Trials on a minibinder for a MarR-type domain

The target is an HTH marR-type domain-containing protein from Marinicaulis.

Target sequence: MLRRSNAGRAARARGMKQTDMTEKVKPLSSLGSDIQLLISILKCSSLITIPMEGEVSEPNDLTRHEMKVLVCLSGEGTLTGQEISQLMSMPAMNVSRALSNLHERGWLELVDDAGNRRRRPFRISAKGWRQYNAMLPEFRSVAERLFALLNKKDRRELQRLVNLLNDQLDNWAELADAEAKKKG
Starting binder, 67 residues: SFEQAILSFMAEVKPLVEKAAKAGDTEKYEQYLYAYNILKDFYRNNYNGPYDEKIEAKRRRRDGGRR

Structure prediction before any mutation:
């Protein structure tokens, strides 16, 4: 405080590159507002994985893909690996391995699909539901902290906006599948 | 594919980082580098990142230890 400010200005000028890179980066105006929003969404998605992995997945010996499959099935009920891959935008091999591991642990069960054994639909077993429900307090804790700065009105509006984006992305995925089937 | 779109976007941003660095444009450099690093972290997290490898390694040690 009683220091000469000239030395502080010179050091701050040299550190501006480093500091501005990590702590004081202004909005991404050079890339445009749509790209700024996209980057912010991707950052949010990446940062969420930290508490989810550390507080929910790892204590239950679950990979990230296994957790995604469990969450998907908990909401959808009974699905094949192909349906999960499409709904969650997950590579088919990652889905297949997650299903196999969860089934081996007894958390999933195969559903008899009226003689179509090639379809192989899965659902969460009774054991799987007990384990999934035991994780819900940790899920809730992460979610509460994530949204702690948002009031109920903002949370509702965020949900509405995310739903609109998901609708657009689902339509985009359908168009991409049509292009792949034409030629690949 | 979405994976290819992410890789394509990273490829578009990386030259912007390098160009800004050569020009001494600190603000653009930091903005482009920030975006590039976010894209890279997102890619790793969605396509077999270090966390899944850690869990898989623990499983291999358990399975290799059974007798």
């Amino acid at each position: 405080m009683l220091r000469r400010s000239n030395a502080g200005r010179a050091a701050r000028a040299r550190g501006m590159k480093q500091t501005d890179m990590t702590e004081k980066v202004k909005p991404l105006s050079s890339l445009g507002s749509d790209i700024q929003l996209l980057i912010s969404i991707l950052k949010c998605s990446s940062l969420i994985t930290i508490p989810m992995e550390g507080e929910v997945s790892e204590p239950n010996d679950l990979t990230r893909h296994e957790m995604k499959v469990l969450v998907c099935l908990s909401g959808e009920g009974t699905l094949t690996g192909q349906e999960i891959s499409q709904l969650m935008s997950m590579p088919a091999m990652n889905v297949s391995r997650a299903l196999s591991n969860l089934h081996e642990r007894g958390w999933l069960e195969l559903v008899d699909d009226a003689g179509n054994r090639r379809r192989r639909p899965f659902r969460i077993s009774a054991k799987g539901w007990r384990q999934y429900n035991a994780m819900l307090p940790e899920f809730r804790s992460v979610a509460e902290r994530l949204f702690a700065l948002l009031n109920k009105k903002d949370r509702r509006e965020l949900q509405r906006l995310v739903n609109l984006l998901n609708d657009q992305l689902d339509n985009w995925a359908e168009l991409a599948d049509a292009e792949a089937k034409k030629k690949g | 594919s979405f994976e290819q779109a992410i890789l394509s976007f990273m490829a578009e941003v990386k030259p912007l980082v390098e160009k800004a660095a050569k020009a001494g444009d600190t603000e653009k450099y930091e903005q482009y580098l920030y975006a590039y690093n976010i894209l890279k972290d997102f890619y790793r997290n969605n396509y077999n990142g270090p966390y899944d490898e850690k869990i898989e390694a623990k499983r291999r040690r358990r399975d290799g230890g059974r007798r």

The structures are computed, and each effect comes from comparing how a structure prediction model scores the interfaces, so nothing here has been measured.

Trial 1 makes the substitution I38V in the starting design, which is the first template, the name used here for the best design so far. I38 sits in the binder's second helix and packs against the target's I39, L42 and K43. The substitution is favored by the calculation, and V38 enters the template. The shorter valine keeps all three of those neighbors, so a smaller hydrophobic side chain seems to be enough here. Elsewhere the binder's Y34 loses a hydrogen bond to the target's K43. The contacts alone don't explain the gain.

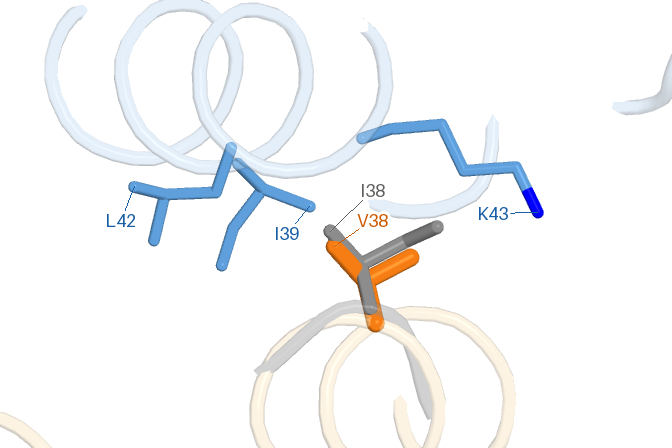
Close-up of I38V, with the old side chain in gray, the new one in orange and the target's I39, L42 and K43 in blue. These views use one predicted model apiece and draw its polar contacts as dashes; the text follows the consensus of the predictions, so the two can differ.

Trial 2 makes two substitutions, N45I and G49D. N45 lies near the end of the second helix and packs on the target's R64, while G49, in the loop before the third helix, has no steady contact with the target. Predicted binding is improved, and the template now carries both changes. I45 still packs on R64 and also reaches the target's S46, which may suit a hydrophobic side chain better than a polar one. D49 ends up near the target's E53, a pairing of like charges that offers no obvious benefit. The pair was tried together, so the gain can't be assigned to either one.

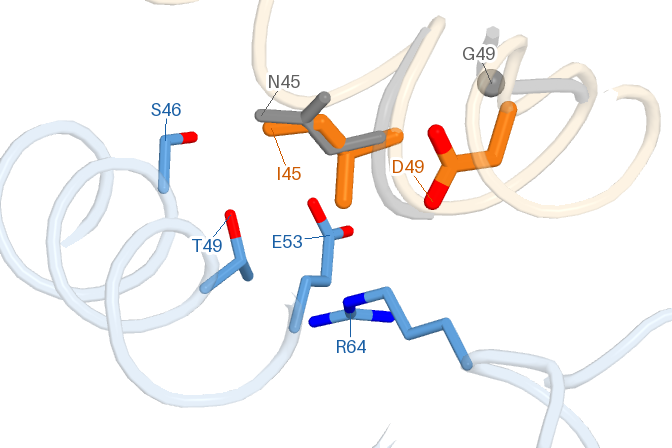
Close-up of N45I and G49D with the target's S46, T49, E53 and R64.

Trial 3 makes the substitution L39W, in the middle of the second helix. L39 packs on the target's I39. The calculation strongly disfavors the change, and the template keeps its leucine. W39 packs on the target's L42 instead of I39. Tryptophan is much larger than leucine, and probably too bulky for this spot.

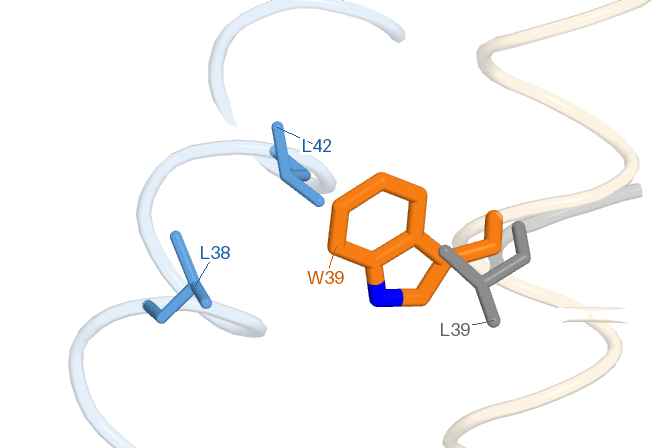
Close-up of L39W, with the old binder laid onto the new pose and the target's L38 and L42 drawn.

Trial 4 makes the substitution I55M in the third helix, where I55 packs on the target's E58, L62 and T63. It is predicted to be neutral, so the template stays as it is. M55 keeps E58 and gains D61, but gives up L62 and T63. One hydrophobic side chain replaces another here, and the exchange of neighbors seems to balance out.

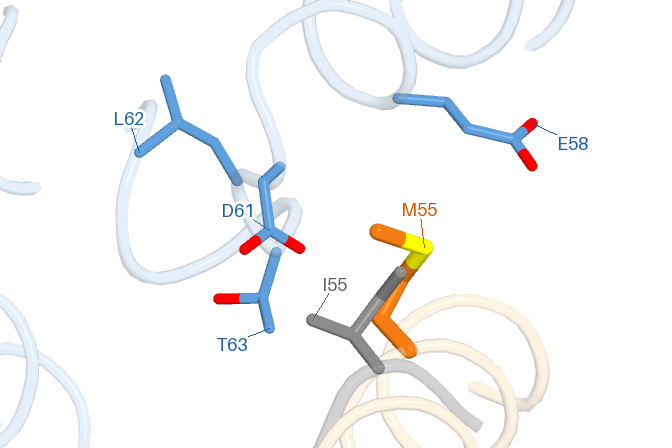
Close-up of I55M with the target's E58, D61, L62 and T63.

Trial 5 makes the substitutions K58I and R59T, side by side in the third helix. K58 forms a salt bridge with the target's E58. R59 forms salt bridges with the target's D61 and E66 and a hydrogen bond to the backbone of D61, although it also sits near the like-charged R105. The modelled interaction gets far weaker, and both substitutions are dropped. The model no longer places the binder with any confidence, so there are no new contacts to read. Two positive charges facing acidic residues are gone, a likely cause, but the trial can't say which one matters more.

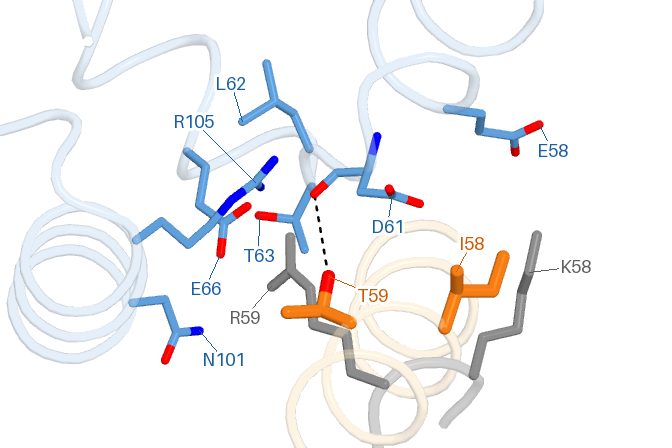
Close-up of K58I and R59T with the target's E58, D61, L62, T63, E66, N101 and R105.

Trial 6 changes that arginine alone, with R59L. The template's R59 has the same salt bridges to D61 and E66 and the same hydrogen bond to the backbone of D61. The substitution is predicted to be strongly deleterious, and R59 stays. L59 still packs on D61, but a hydrophobic side chain can't replace a positive charge beside acidic residues. Contacts made by the binder's Y32, Y51 and I55 are thinned as well.

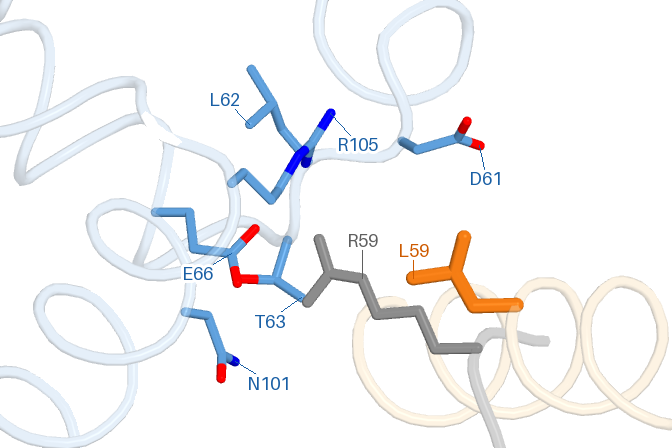
Close-up of R59L with the target's D61, L62, T63, E66, N101 and R105.

Trial 7 makes the substitutions F42I and Y51T. F42, in the second helix, packs on the target's L42. Y51, at the start of the third, packs on E53, S57, E58, T63 and R64 and hydrogen-bonds to the backbone of E58 and L62. Together the changes are predicted to impair binding severely, and the template is kept. Once more the model finds no reliable placement for the binder. Threonine is far smaller than tyrosine and has no aromatic ring, so it probably can't fill the same role, though the share owed to F42I is unknown.

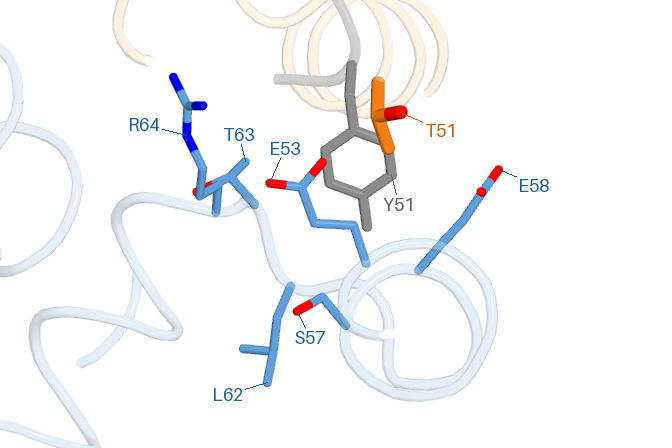
Close-up of Y51T with the target's E53, S57, E58, L62, T63 and R64.

Trial 8 returns to R59 with R59Y, replacing the side chain that bridges to D61 and E66. Predicted binding is greatly reduced, and the template still has its arginine. The binder shifts on the target, Y59 finds no steady partner, and Y51 loses its packing on E53 and S57. Tyrosine is large and polar but carries no positive charge, which is probably the main lack.

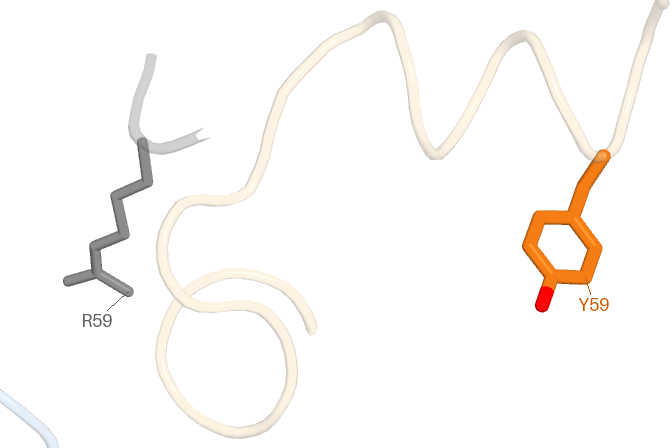
Close-up of R59Y, with the old binder laid onto the new pose.

Trial 9 makes the substitution D49N in the loop, where D49 sits near the like-charged E53 of the target. Predicted binding is essentially unchanged, and D49 remains. N49 forms a hydrogen bond with E53, and the binder's I45 picks up packing on the target's T49. Removing the like charges looks sensible on paper, yet the model gives it no clear credit, so their closeness may cost little here.

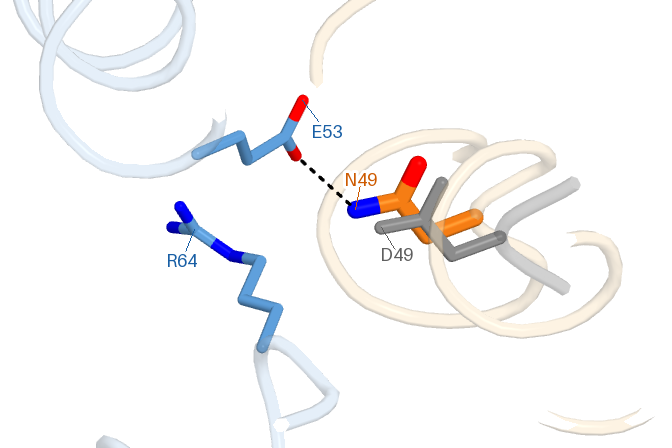
Close-up of D49N with the target's E53 and R64.

Trial 10 makes the substitutions I55R and R59K. I55 packs on the target's E58, L62 and T63, while R59 holds its salt bridges to D61 and E66. The pair is strongly disfavored by the calculation, and neither change is kept. The binder shifts, and neither new side chain has a steady contact. Lysine preserves the positive charge at position 59, but I55R also puts a charge where a hydrophobic side chain had packed, so the trial doesn't show whether lysine alone would do.

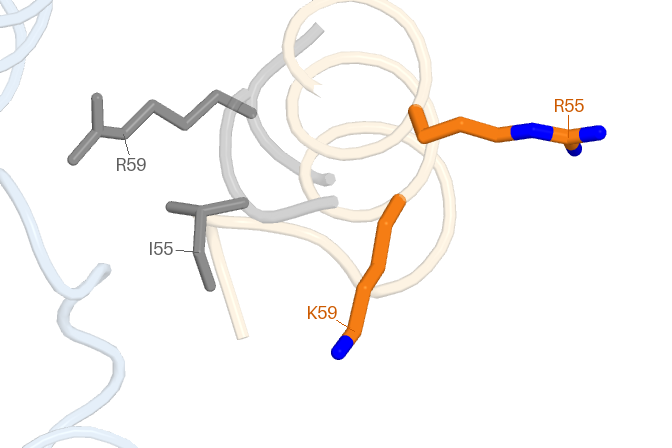
Close-up of I55R and R59K, with the old binder laid onto the new pose.

Trial 11 makes the substitution E30R, early in the second helix, where E30 has no steady contact with the target. The calculation sees no real difference, and the template keeps E30. R30 has no steady contact either. Even a reversal of charge seems to matter little at a position that doesn't engage the target.

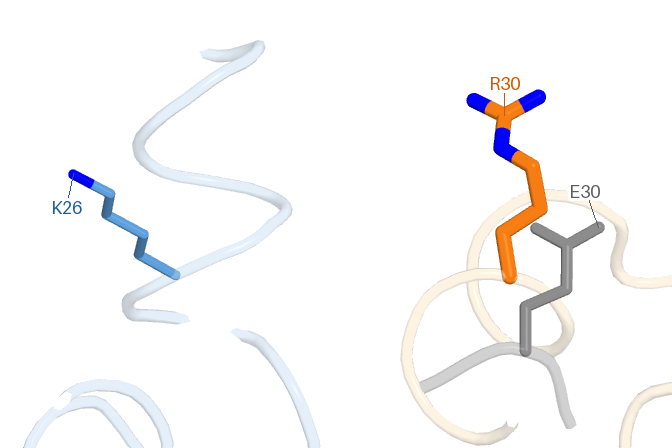
Close-up of E30R with the target's K26.

Trial 12 tries E30S at the same position, again starting from a residue without a steady target contact. This too is predicted to be neutral, and E30 stays. S30 is equally unengaged, which fits a position with little influence on the interface.

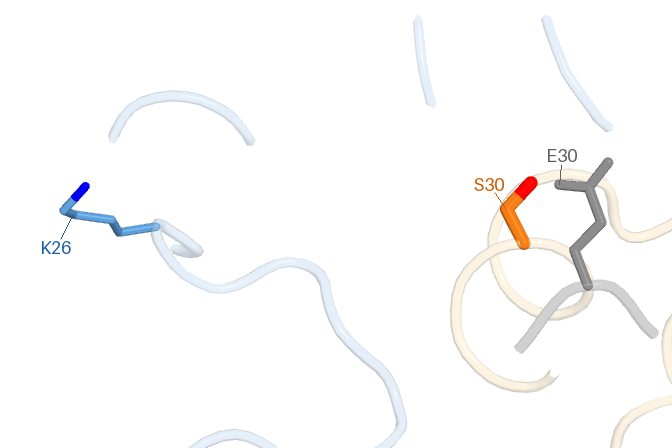
Close-up of E30S with the target's K26.

Trial 13 makes the substitutions I45L and K58H. I45 packs on the target's S46 and R64, and K58 forms its salt bridge with E58. The modelled interaction gets much weaker, and the template is unchanged. L45 still packs on S46, and its backbone hydrogen-bonds to R64, while H58 has no steady contact. Histidine is a less dependable positive charge than lysine, so the lost salt bridge may contribute, but the two changes can't be separated.

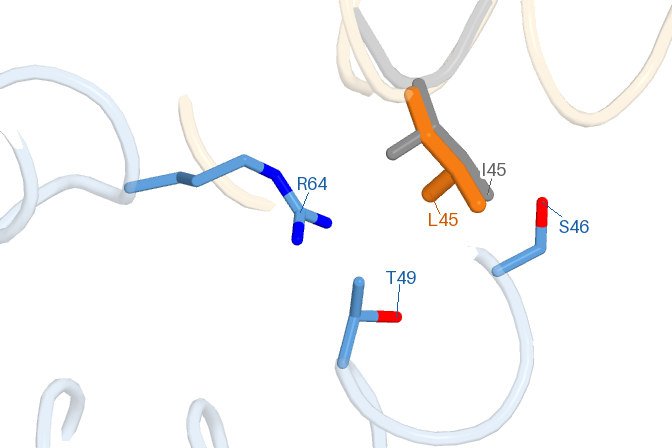
Close-up of I45L, with the old binder laid onto the new pose and the target's S46, T49 and R64 drawn.

Trial 14 makes the substitution N48M at the end of the second helix, where N48 has no steady contact in the template. It is predicted to be beneficial, and M48 joins the template. M48 has no steady contact either. The binder shifts slightly, I45 loses its packing on R64, and D49 is no longer close to E53. Easing that like-charge pairing could help a little, but the contacts don't really account for the improvement.

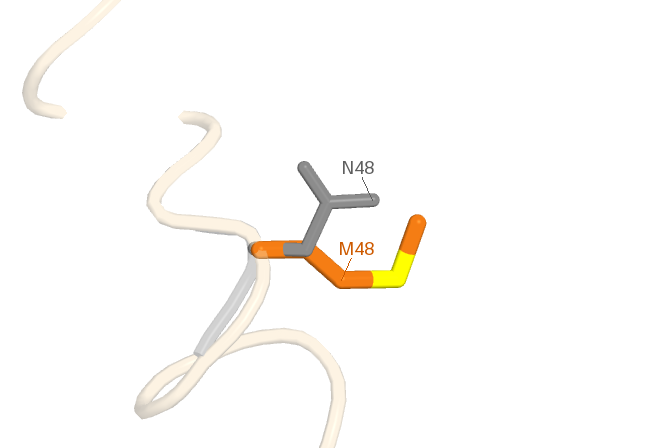
Close-up of N48M, with the old binder laid onto the new pose.

Trial 15 makes the substitution K28I at the start of the second helix, where K28 only grazes the target's S29. Predicted binding is unchanged, and K28 stays. I28 packs on the target's V25 and P27, and the binder's L16 and Q31 gain contacts nearby. The added hydrophobic contact is plausible chemistry, yet it earns no predicted advantage.

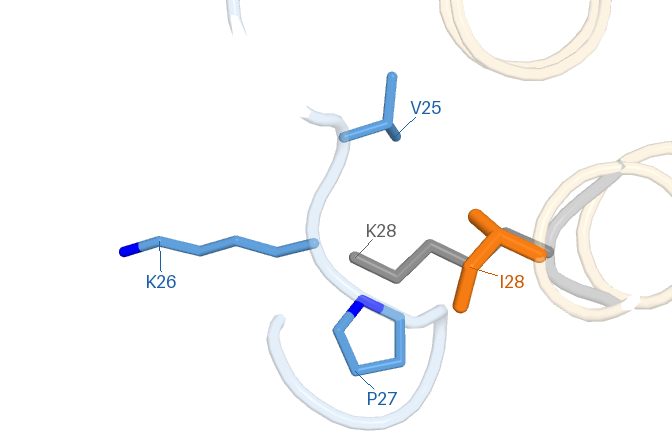
Close-up of K28I, with the old binder laid onto the new pose and the target's V25, K26 and P27 drawn.

Trial 16 makes the substitution R59Q, again at the arginine that bridges to D61 and E66. It is predicted to impair binding badly, and the template keeps R59. Q59 has no steady contact, the binder shifts, and Y51 loses its hydrogen bonds to the backbone of E58 and L62. Glutamine is polar but uncharged, so polarity alone doesn't appear to be enough.

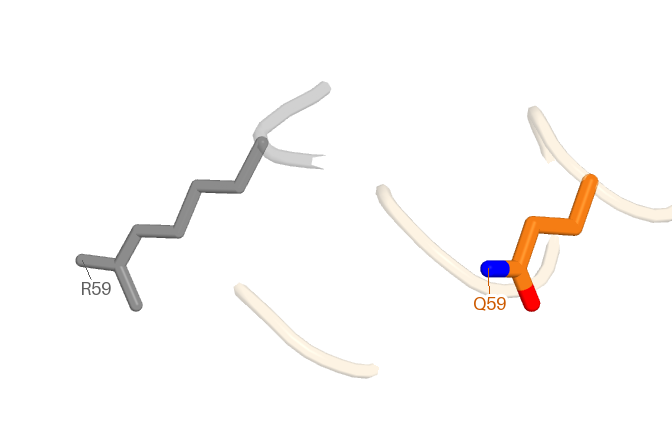
Close-up of R59Q, with the old binder laid onto the new pose.

Trial 17 puts the largest aromatic side chain at this position, with R59W replacing the same salt bridges and hydrogen bond. The calculation disfavors it by a wide margin, and R59 remains. The binder takes up a different pose, in which W59 has no steady contact. Bulk and aromaticity don't make up for the missing charge.

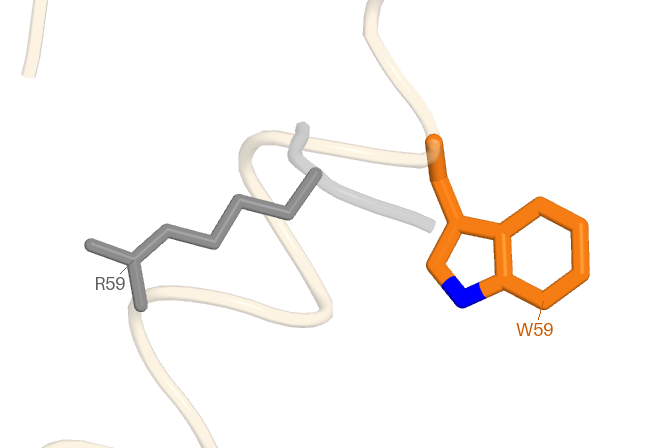
Close-up of R59W, with the old binder laid onto the new pose.

Trial 18 makes the substitutions E30N and R59M. E30 has no steady contact, while R59 makes its usual links to D61 and E66. Together they are predicted to be highly deleterious, and the template stands. Neither new side chain has a steady contact, and Y51 loses some of its hold on E53, S57 and E58. Methionine is uncharged, so the loss of arginine is the likelier cause, though the pairing leaves some doubt.

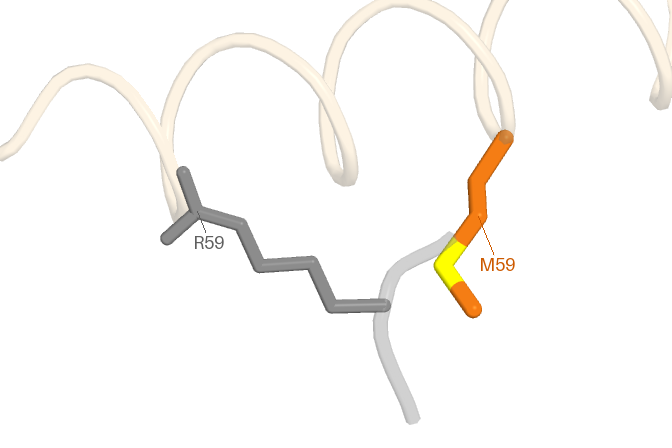
Close-up of R59M, with the old binder laid onto the new pose.

The best design overall is therefore the template from trial 14, which carries I38V, N45I, N48M and G49D. It is predicted to be far better than the starting design, though whether it really binds is unknown.

Final binder sequence: SFEQAILSFMAEVKPLVEKAAKAGDTEKYEQYLYAYNVLKDFYRINYMDPYDEKIEAKRRRRDGGRR

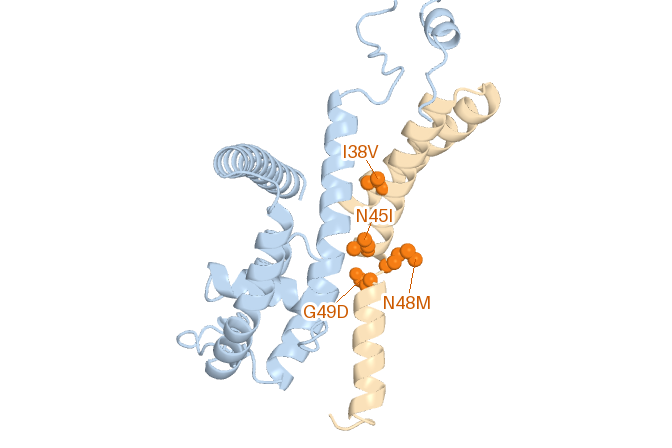
The whole final complex, with the target in pale blue, the binder in pale orange and the side chains that differ from the start as orange spheres.

What this target wants, as far as the predictions go, is a hydrophobic second helix and a positively charged third helix. On the second helix, A35, V38, L39 and F42 lie along the target's I39 and L42. The predictions favor compact hydrophobic side chains at 38 and 39, with valine preferred over isoleucine at 38 and tryptophan best avoided at 39. Isoleucine at 45 belongs to a favored pair, so its own share is uncertain.

On the third helix, R59 is the clearest requirement. It meets the target's acidic D61 and E66, and leucine, tyrosine, glutamine and tryptophan each fail there alone. Lysine was tried only alongside another change, so it remains an open question. K58 and K54 both face the target's E58, and keeping a positive charge at 58 looks prudent, although its replacements were never tested alone. Y51 packs widely and hydrogen-bonds to the target's backbone, so the predictions favor keeping it, with the same caution. Position 55 accepts isoleucine or methionine, and a charge there is a risk.

Positions 28 and 30 tolerate change with little predicted effect, as does the swap between aspartate and asparagine at 49. Methionine at 48 is favored for reasons the contacts don't show, a reminder that a residue can matter in the model without touching the target.